# Antibody swaps against a NifX-family protein

The target is a predicted Fe-Mo cluster-binding protein of the NifX family, from Eubacteriales.

Target sequence: MDKTLVAVASSDGIVVNNHFGKASKFYIYSIDDDDVSFKEIRNLTPVCEAGNHDEEKLESNLKALSDCEYLLVSKIGFGAQSKAEAFGIEAFEIPGIIEDSIEQMIKYIKIKELFK

Starting antibody Fv, with heavy and light chains each numbered sequentially: VH: QVQLTESGPGLVAPSQSLSITCTVSGFSLSKKEVHWVRQPPGKGLEWLVVITVKGLAYYNSALKSRLSISKDNSKSQVFLKMNSLQTDDTAMYYCARQNNFDYWGQGTTLTVSS VL: DIELTQSPATLSVTPGDSVSLSCRASQSINSLLHWYQQKSHESPRLLIKYASTLESGIPSRFSGSGSGTDFTLSINSVETEDFGMYFCQQGISWPETFGGGTKLEIK

Co-folded model of the target and the binder:
């Protein structure tokens, strides 16, 4: 049975505090019913670097996160969010303590499933 | 639980077209991407194509003119078509899940011979 | 295309030996390097993902290390079931590419 993975953009592993385009560290959590557990950190090159083709870096970073169903960031642009959806990644802008932000995301997802 | 199964014609004549199907179970094609990878007998692995959850396709540029991929989420099936087959297209064809290929099918052999 | 060069091509060992397999990328792939085992007449099996993360269900005698261009798969105390082919693969850019493989065989 597949576990649900969440990628969290964080500079310190404590709070959801990075814009997707500027994030270099993504903390990966597994969700198994009520259990949330930390799995690993993925270090990526930030998407928004001066003088570079951002689209190529955007695709590379989304490929590196494509096993994650969800992405928690403080901010994400519309284009990046739309591209993430093509990779099966649903992004949420929920800054705050990581545990709290994951809990809020889970509540939203459960509510959304009820109204299907 | 997670399973991918390839099915195809086995033997095809040169210049004809290949159609192979990957049938998946234990996950949804609306949530996971699927890749095709081939392996000629006694040789290494060659990535062919990916279809994303939204149905976008990205092809190996060396083969792009001959490949097409599609899927039917409701049937849990991914379809690969390759045109203008030649004998060096003889290989085991695998479908695999996600960018880190965490699950592979058992493969289906294609032999291109006259 | 990103080329992955695996060495050695063949590694002959006795069960109980510890070994290291090398994969070198033609340009930086950060940590997006995965390792697969393929036994005769079988599909590849994911061992290590993202250079160093052990896949669930894989024995702890397998480990991976490296980043950038140089990567290593290590097997501590090889068992008879470990003989077969080992491939590395990069997932950072299209086309995704594989190394040529290392054959691990009994001495």
């Amino acid at each position: 049975m597949d576990k649900t993975l969440v990628a969290v953009a964080s500079s310190d592993g404590i709070v959801v505090n990075n814009h997707f385009g500027k994030a270099s560290k993504f903390y990966i959590y597994s969700i198994d019913d009520d259990d949330v557990s930390f799995k690993e950190i993925r270090n990526l090159t930030p998407v928004c670097e001066a003088g570079n083709h951002d689209e190529e870096k955007l695709e590379s970073n989304l490929k590196a996160l494509s096993d994650c169903e969800y992405l928690l960031v403080s901010k994400i642009g519309f284009g990046a969010q739309s591209k993430a959806e093509a990779f099966g990644i649903e992004a949420f802008e929920i800054p705050g303590i990581i545990e709290d932000s994951i809990e809020q995301m889970i509540k939203y997802i459960k509510i959304k499933e009820l109204f299907k | 639980q997670v399973q991918l199964t390839e099915s195809g014609p086995g033997l095809v004549a040169p210049s004809q077209s290949l159609s192979i199907t990957c049938t998946v179970s234990g996950f949804s094609l609306s949530k996971k991407e699927v890749h095709w990878v081939r392996q000629p007998p006694g040789k290494g692995l060659e990535w062919l194509v990916v279809i994303t959850v939204k149905g976008l396709a990205y092809y190996n540029s060396a083969l792009k003119s001959r490949l097409s991929i599609s899927k039917d989420n409701s049937k849990s099936q991914v379809f690969l078509k390759m045109n203008s087959l030649q004998t060096d297209d003889t290989a085991m064809y695998y479908c695999a899940r996600q960018n880190n290929f965490d699950y592979w099918g058992q493969g289906t052999t294609l032999t291109v011979s006259s | 295309d990103i080329e992955l060069t695996q060495s050695p091509a063949t590694l002959s060992v006795t069960p109980g030996d510890s070994v290291s397999l090398s994969c070198r990328a033609s340009q930086s792939i950060n940590s997006l390097l995965h390792w697969y085992q393929q036994k005769s007449h079988e599909s590849p099996r994911l061992l290590i993902k993202y250079a160093s993360t052990l896949e669930s269900g894989i024995p702890s005698r397998f480990s991976g290390s490296g980043s950038g261009t140089d990567f290593t798969l290590s097997i501590n105390s090889v068992e008879t079931e470990d003989f077969g082919m080992y491939f590395c693969q990069q997932g950072i850019s299209w086309p995704e590419t594989f190394g040529g493989g290392t054959k691990l065989e009994i001495k």

Every structure and binding effect here is inferred by computation, and none has been observed experimentally.

## Heavy p.Val53Ala and p.Asn99Arg; light p.Leu32Met and p.Ile92Val

With these swaps, the first design is expected to be a much weaker binder than the start. No reliable pose emerges. Originally, heavy Val53 rests on target Phe87 and Gly88, light Leu32 on Ala64, and light Ile92 hydrogen-bonds to Ser60. Heavy Asn99, in CDR-H3, bonds to the backbone of target Lys63, where a long, positive arginine may fit poorly. The start remains the current lead.

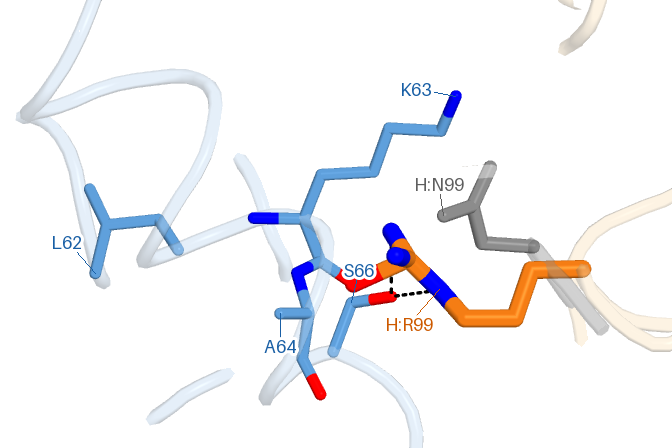
Heavy p.Asn99Arg near target Lys63, Ala64 and Ser66, with the old side chain gray, the new one orange and target residues blue. Each close-up shows one of several predicted models, with close polar atoms joined by dashes; some don't hold up in repeat predictions, and the text doesn't count them.

## Heavy p.Lys54Ser, p.Asn99Asp and p.Tyr103Asn; light p.Tyr50Leu

This set is expected to give a weaker binder, and we drop it. Its placement is uncertain, so we reason from the old contacts. Leucine cannot reproduce light Tyr50's hydrogen bonds to target Arg42 and Asp67, and aspartate lacks heavy Asn99's hydrogen-bond donor. Heavy Lys54 had also leaned on target Glu85 and Ala86, while Tyr103 only grazed Asp2.

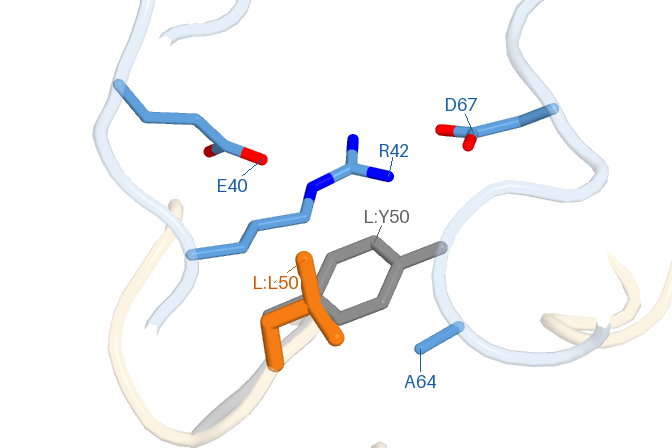
Light p.Tyr50Leu, overlaid on the earlier pose, near target Glu40, Arg42 and Asp67.

## Heavy p.Asn99Met; light p.Leu32Phe, p.Gly91Phe and p.Ile92Leu

Here we expect a far weaker binder than the current lead. The model cannot settle on a complex. Light Gly91 and Ile92, in CDR-L3, normally use their backbones to bond with target Lys63 and Ser60. Phenylalanines at light 91 and at 32, beside target Ala64, may crowd this close approach, while methionine removes heavy Asn99's amide.

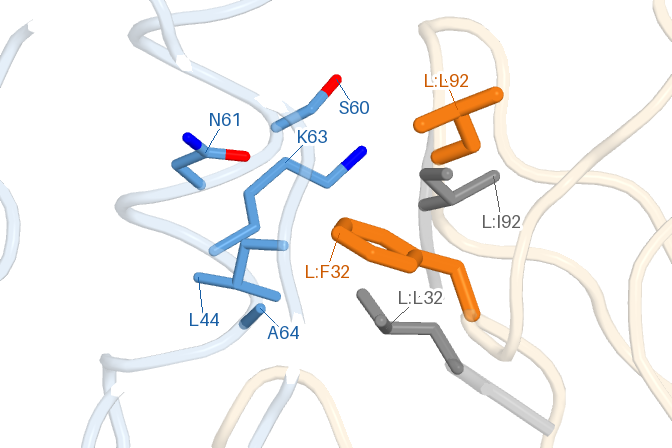
Light p.Leu32Phe and p.Ile92Leu near target Ser60, Lys63 and Ala64.

## Heavy p.Tyr58His; light p.Ile92Leu

This design is expected to bind about as well as the current lead, which stays. Heavy position 58 gives up only glancing contact with target Glu59 and Lys83. Light Leu92 keeps the bond to target Ser60 and packs against it. A bond made by the backbone can survive a change of side chain.

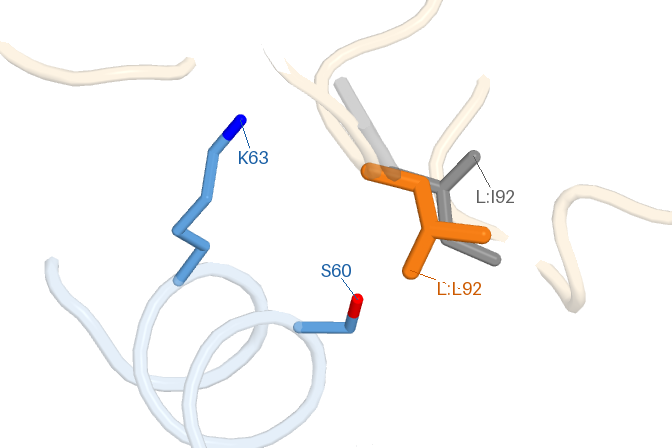
Light p.Ile92Leu beside target Ser60 and Lys63.

## Heavy p.Lys32Arg; light p.Glu96Asp

These charge-preserving swaps are expected to make a much stronger binder, and both carry forward. In CDR-H1, heavy Lys32 only brushed target Asp2 and Asp67. Arginine's broad, positive tip forms salt bridges with Asp2 and Glu69 and bonds to the Lys3 backbone. The shorter light Asp96 keeps its salt bridge to target Lys63.

Elsewhere, heavy Tyr58 settles against target Glu59 and Phe87, while heavy Lys54 loses Glu85 and heavy Gln98 loses its bond to Ser66. Either swap could contribute to the gain.

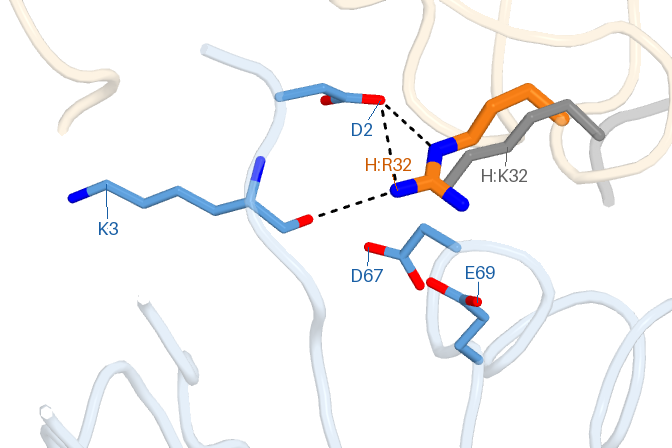
Heavy p.Lys32Arg among target Asp2, Lys3, Asp67 and Glu69.

## Heavy p.Phe27Met; light p.Asp96Trp

The expected result is a much weaker binder, so the current lead stands. Tryptophan cannot form light Asp96's salt bridge to target Lys63. The antibody docks differently, with Trp96 on target Ile14. Heavy position 27 loses only a faint touch on target Asp2, making the light swap the likelier cause.

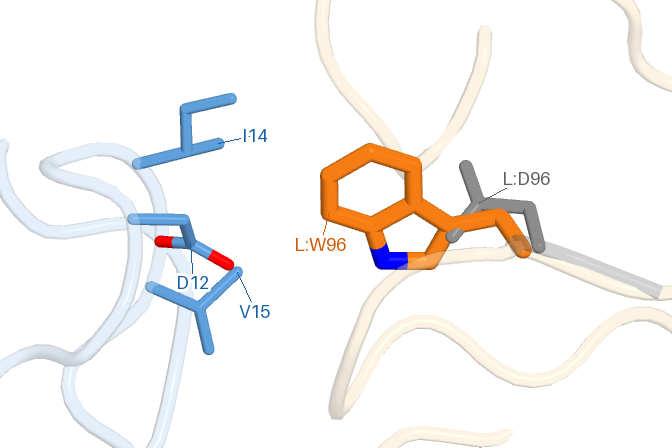
Light p.Asp96Trp, with the old binder overlaid on the new pose, near target Asp12, Ile14 and Val15.

## Heavy p.Arg97Leu; light p.Ile92Val

We expect a weaker binder from this pair and keep neither swap. Heavy Arg97, in CDR-H3, pairs with target Asp2, whereas uncharged leucine finds no lasting partner. Light Val92 preserves the backbone bond to target Ser60, so suspicion falls mainly on the heavy swap.

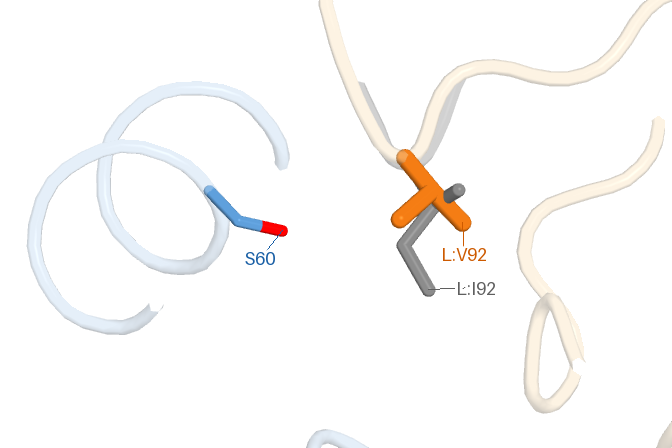
Light p.Ile92Val beside target Ser60.

## Heavy p.Val53Asn; light p.Asp96His

Against the current lead, this design is expected to be a far weaker binder. It has no dependable pose. Polar asparagine replaces the heavy valine that sat on target Phe87 and Gly88, and histidine removes the negative charge facing Lys63. As with tryptophan at light 96, losing that charge is a plausible cause.

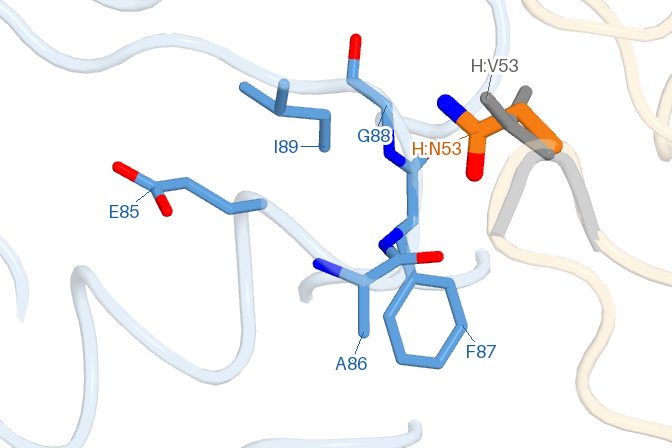
Heavy p.Val53Asn, overlaid on the earlier pose, near target Ala86, Phe87 and Gly88.

## Heavy p.Thr52Leu; light p.Asn30Asp

Together these swaps are expected to yield a stronger binder, which becomes the current lead. In CDR-H2, heavy position 52 trades a bond to the target Ala86 backbone for hydrophobic packing on Phe87. In CDR-L1, light Asn30 already bonded to target Thr45. Aspartate keeps that bond, adds one to the Thr45 backbone, nestles against Leu44 and brings a charge that pairs with Lys57.

Heavy Asn99 and light Ser31 also gain contacts, with target Lys63 and Asn43 respectively, although heavy Val53, Lys54 and Tyr58 lose some around Phe87.

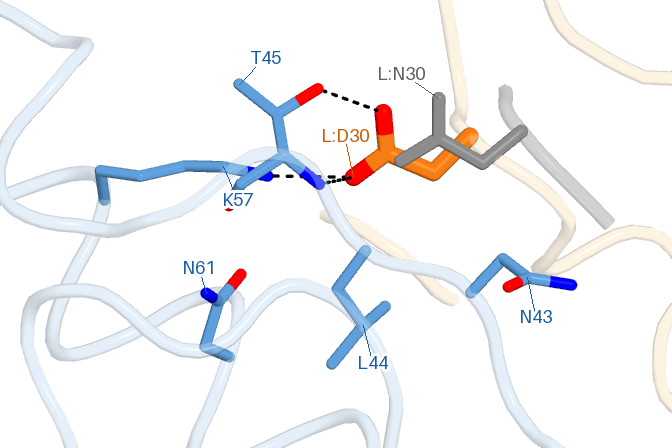
Light p.Asn30Asp near target Leu44, Thr45 and Lys57.

## Light p.Leu32Phe, p.Tyr50Glu, p.Ser93Glu and p.Trp94Arg

A much weaker binder is expected from this set, and we leave it behind. No convincing complex forms. Light Tyr50 had covered target Glu40 and Arg42, and Trp94 had covered Glu59, Lys63 and Phe87. Replacing these rings with charges probably sacrifices packing and risks repulsion, though the swaps at light 32 and 93 may also matter.

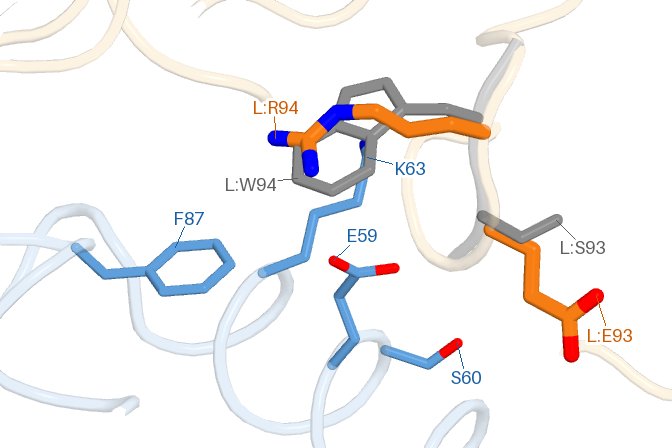
Light p.Trp94Arg and p.Ser93Glu, overlaid on the earlier pose, near target Glu59, Ser60, Lys63 and Phe87.

## Heavy p.Tyr58Ile; light p.Asp30Gly, p.Ser31Gly and p.Tyr50His

This combination is expected to be a far weaker binder than the current lead. With glycines at light 30 and 31, the hold on target Asn43, Leu44, Thr45 and Lys57 disappears. Heavy Ile58 loses tyrosine's contact with target Glu59. Light His50 still lies on target Arg42, but bonds to Glu40 in place of Arg42 and Asp67.

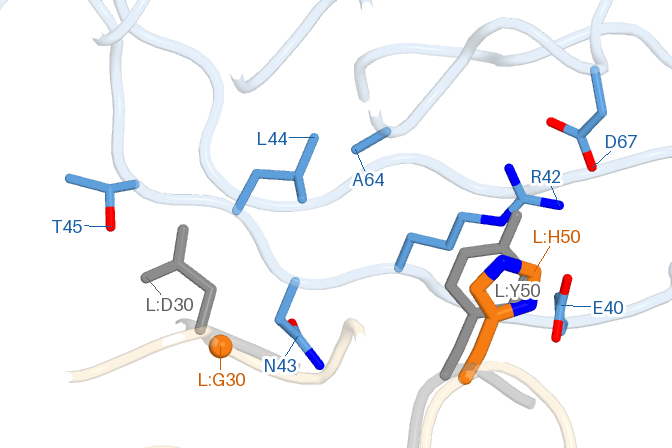
Light p.Tyr50His and p.Asp30Gly near target Glu40, Arg42, Thr45 and Asp67.

## Heavy p.Arg32Glu; light p.Ser93Trp

We expect this design to be a weaker binder, and the current lead holds. Heavy Glu32 puts a negative charge beside target Asp2, where arginine made a salt bridge. Light Trp93 spreads over target Glu56, Lys57 and Ser60, where serine made little contact, but that apparently cannot offset the repulsion and heavy Asn99's loosened hold on Lys63.

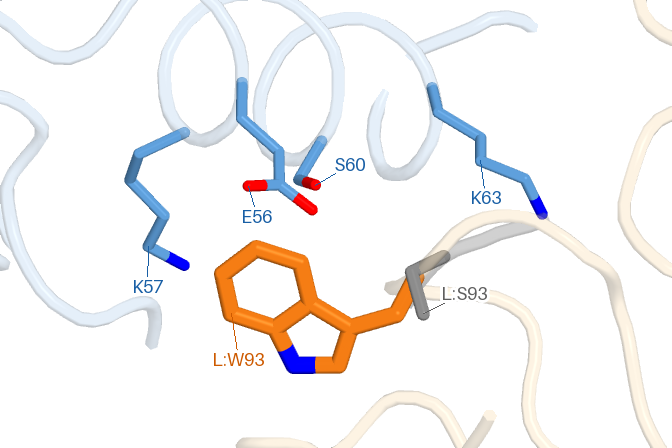
Light p.Ser93Trp beside target Glu56, Lys57 and Ser60.

## Heavy p.Gly26Leu and p.Lys31Arg; light p.Leu32Val and p.Tyr50Trp

The expectation here is a stronger binder, and all of these swaps join the current lead. Heavy Arg31 keeps lysine's salt bridge to target Glu69 and adds a bond to Thr4. Light Trp50, in CDR-L2, gives up tyrosine's bonds to target Arg42 and Asp67, but bonds to Glu40 and extends its packing to Ala64.

The smaller light Val32 withdraws from Ala64, perhaps making room for that ring. Heavy Asn99 gains bonds to target Ser66 and Asp67 while losing some Lys63 contact. Heavy position 26 still only skims target Asp2. We cannot credit any single swap.

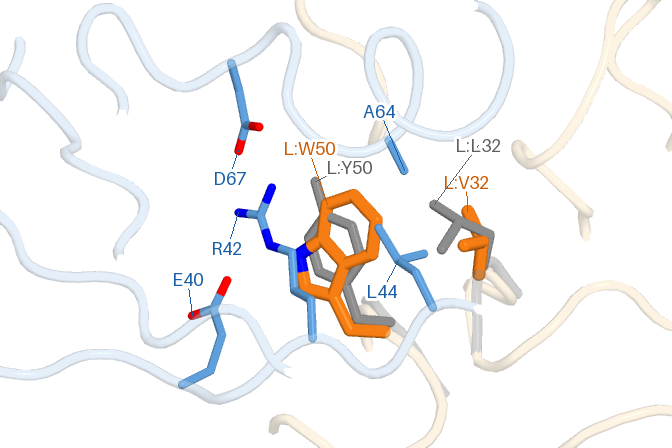
Light p.Tyr50Trp and p.Leu32Val around target Glu40, Arg42, Leu44 and Ala64.

## Heavy p.Phe27Asn and p.Leu52Met; light p.Gly91Trp and p.Trp94Tyr

This design is expected to be a much weaker binder and goes no further. Light Tyr94 keeps target Lys63 but loses Phe87. Light Trp91 retains its backbone bond and presses on target Ala64, possibly disturbing CDR-H3, where heavy Gln98 and Asn99 lose contacts with target Asp67. Heavy Met52 still meets Phe87, and position 27 had little to lose. These changes only partly explain so large a drop.

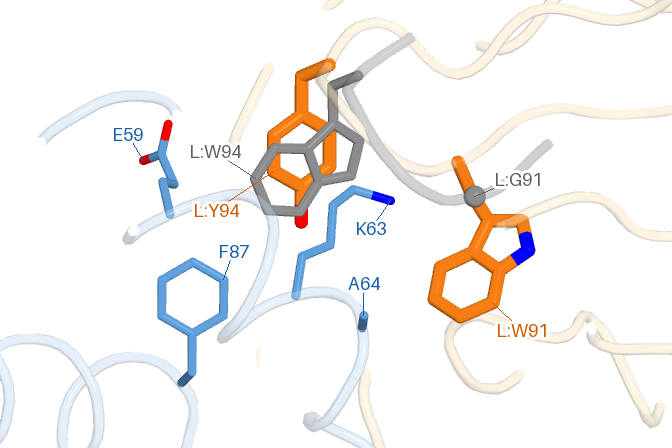
Light p.Trp94Tyr and p.Gly91Trp near target Lys63, Ala64 and Phe87.

## Heavy p.Arg31Lys; light p.Asp30Trp, p.Ser31Gln and p.Gly91Glu

Again we expect a far weaker binder than the current lead. The docking is unresolved. Tryptophan cannot supply light Asp30's charge to target Lys57, and glutamate may crowd light position 91 beside Lys63. Heavy Lys31 worked in earlier leads and light Ser31 hardly reached target Asn43, so those swaps seem less suspect.

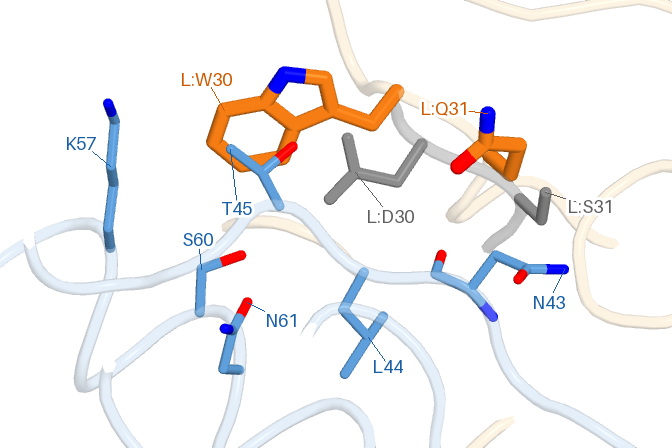
Light p.Asp30Trp and p.Ser31Gln near target Asn43, Thr45 and Lys57.

## Heavy p.Phe27Tyr and p.Arg32Val

Expected binding is essentially unchanged, and we keep the current lead. Neither new residue holds steady contact with the target. Arg32's links to target Asp2, Lys3 and Glu69 vanish, as do heavy Arg31's bond to Thr4 and Arg97's bridge to Asp2. The contacts do not explain this tolerance, which warns us against treating every salt bridge as essential.

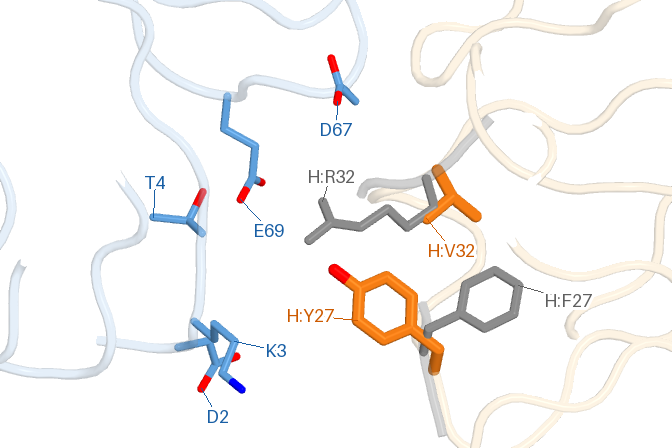
Heavy p.Arg32Val and p.Phe27Tyr near target Asp2, Lys3 and Glu69.

## Heavy p.Tyr58His; light p.Ser93Val

This pair is expected to be neither a stronger nor a weaker binder, so the current lead stays. Heavy His58 only grazes target Glu59, where tyrosine packed and bonded, while heavy Arg31 gains a bridge to Asp2. Light position 93 remains at the fringe of target Ser60 and Lys63.

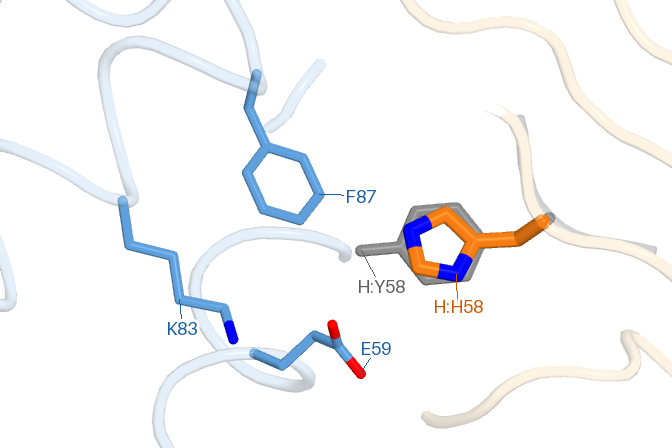
Heavy p.Tyr58His near target Glu59, Lys83 and Phe87.

## Heavy p.Arg31Tyr and p.Val53Leu; light p.Asp30Asn and p.Lys49Arg

From these swaps we expect a much weaker binder, and none is kept. Heavy Tyr31 loses the links to target Thr4 and Glu69. Light Asn30 still bonds to target Thr45 but cannot pair charges with Lys57. Those losses seem to outweigh heavy Leu53's packing on target Gly88 and a new bridge from light Arg49, in the framework, to Glu40.

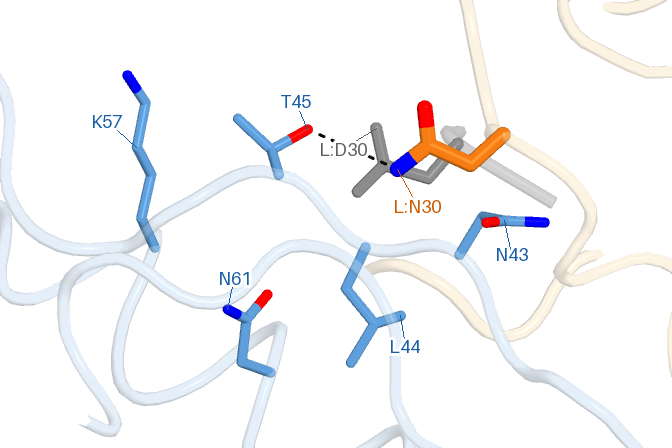
Light p.Asp30Asn near target Asn43, Thr45 and Lys57.

## What the target wants from a binder

The best design carries heavy p.Gly26Leu, p.Lys31Arg, p.Lys32Arg and p.Thr52Leu, with light p.Asn30Asp, p.Leu32Val, p.Tyr50Trp and p.Glu96Asp. It has a confidently modelled interface and is expected to be a much stronger binder than the start.

Its sequence: VH: QVQLTESGPGLVAPSQSLSITCTVSLFSLSRREVHWVRQPPGKGLEWLVVILVKGLAYYNSALKSRLSISKDNSKSQVFLKMNSLQTDDTAMYYCARQNNFDYWGQGTTLTVSS VL: DIELTQSPATLSVTPGDSVSLSCRASQSIDSVLHWYQQKSHESPRLLIKWASTLESGIPSRFSGSGSGTDFTLSINSVETEDFGMYFCQQGISWPDTFGGGTKLEIK

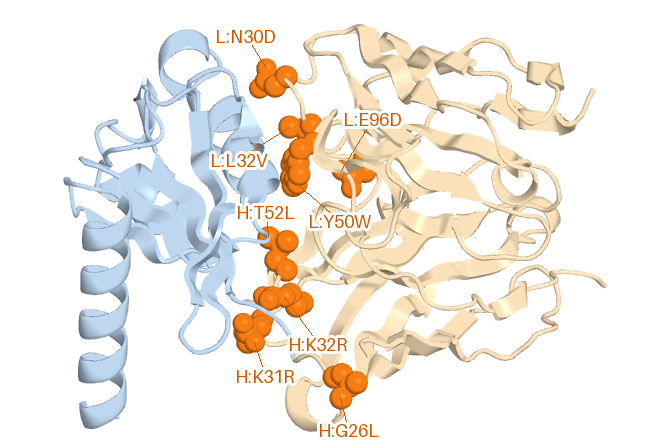
The final complex, with the target pale blue, the binder pale orange and side chains that differ from the start as orange spheres.

The predictions favor matching charges locally. Aspartates at light 30 and 96 meet target Lys57 and Lys63, while arginines at heavy 31, 32 and 97 face target Asp2 and Glu69. Heavy 32 can tolerate valine, but an acid there appears unfavorable.

They also favor broad rings and hydrophobic side chains for packing: light Trp50 over target Glu40, Arg42 and Ala64, light Trp94 over Lys63 and Phe87, and heavy Leu52 on Phe87. At the center, they favor the small, polar heavy Asn99 and a glycine at light 91, both close to target Lys63. Heavy 58 and light 92 and 93 accept some conservative swaps.

The predicted hazards are removing the light-chain acids, shrinking or charging the light-chain rings, adding bulk at light 91, and replacing heavy Asn99 or Val53. Since every design combines swaps, each of these preferences remains an inference.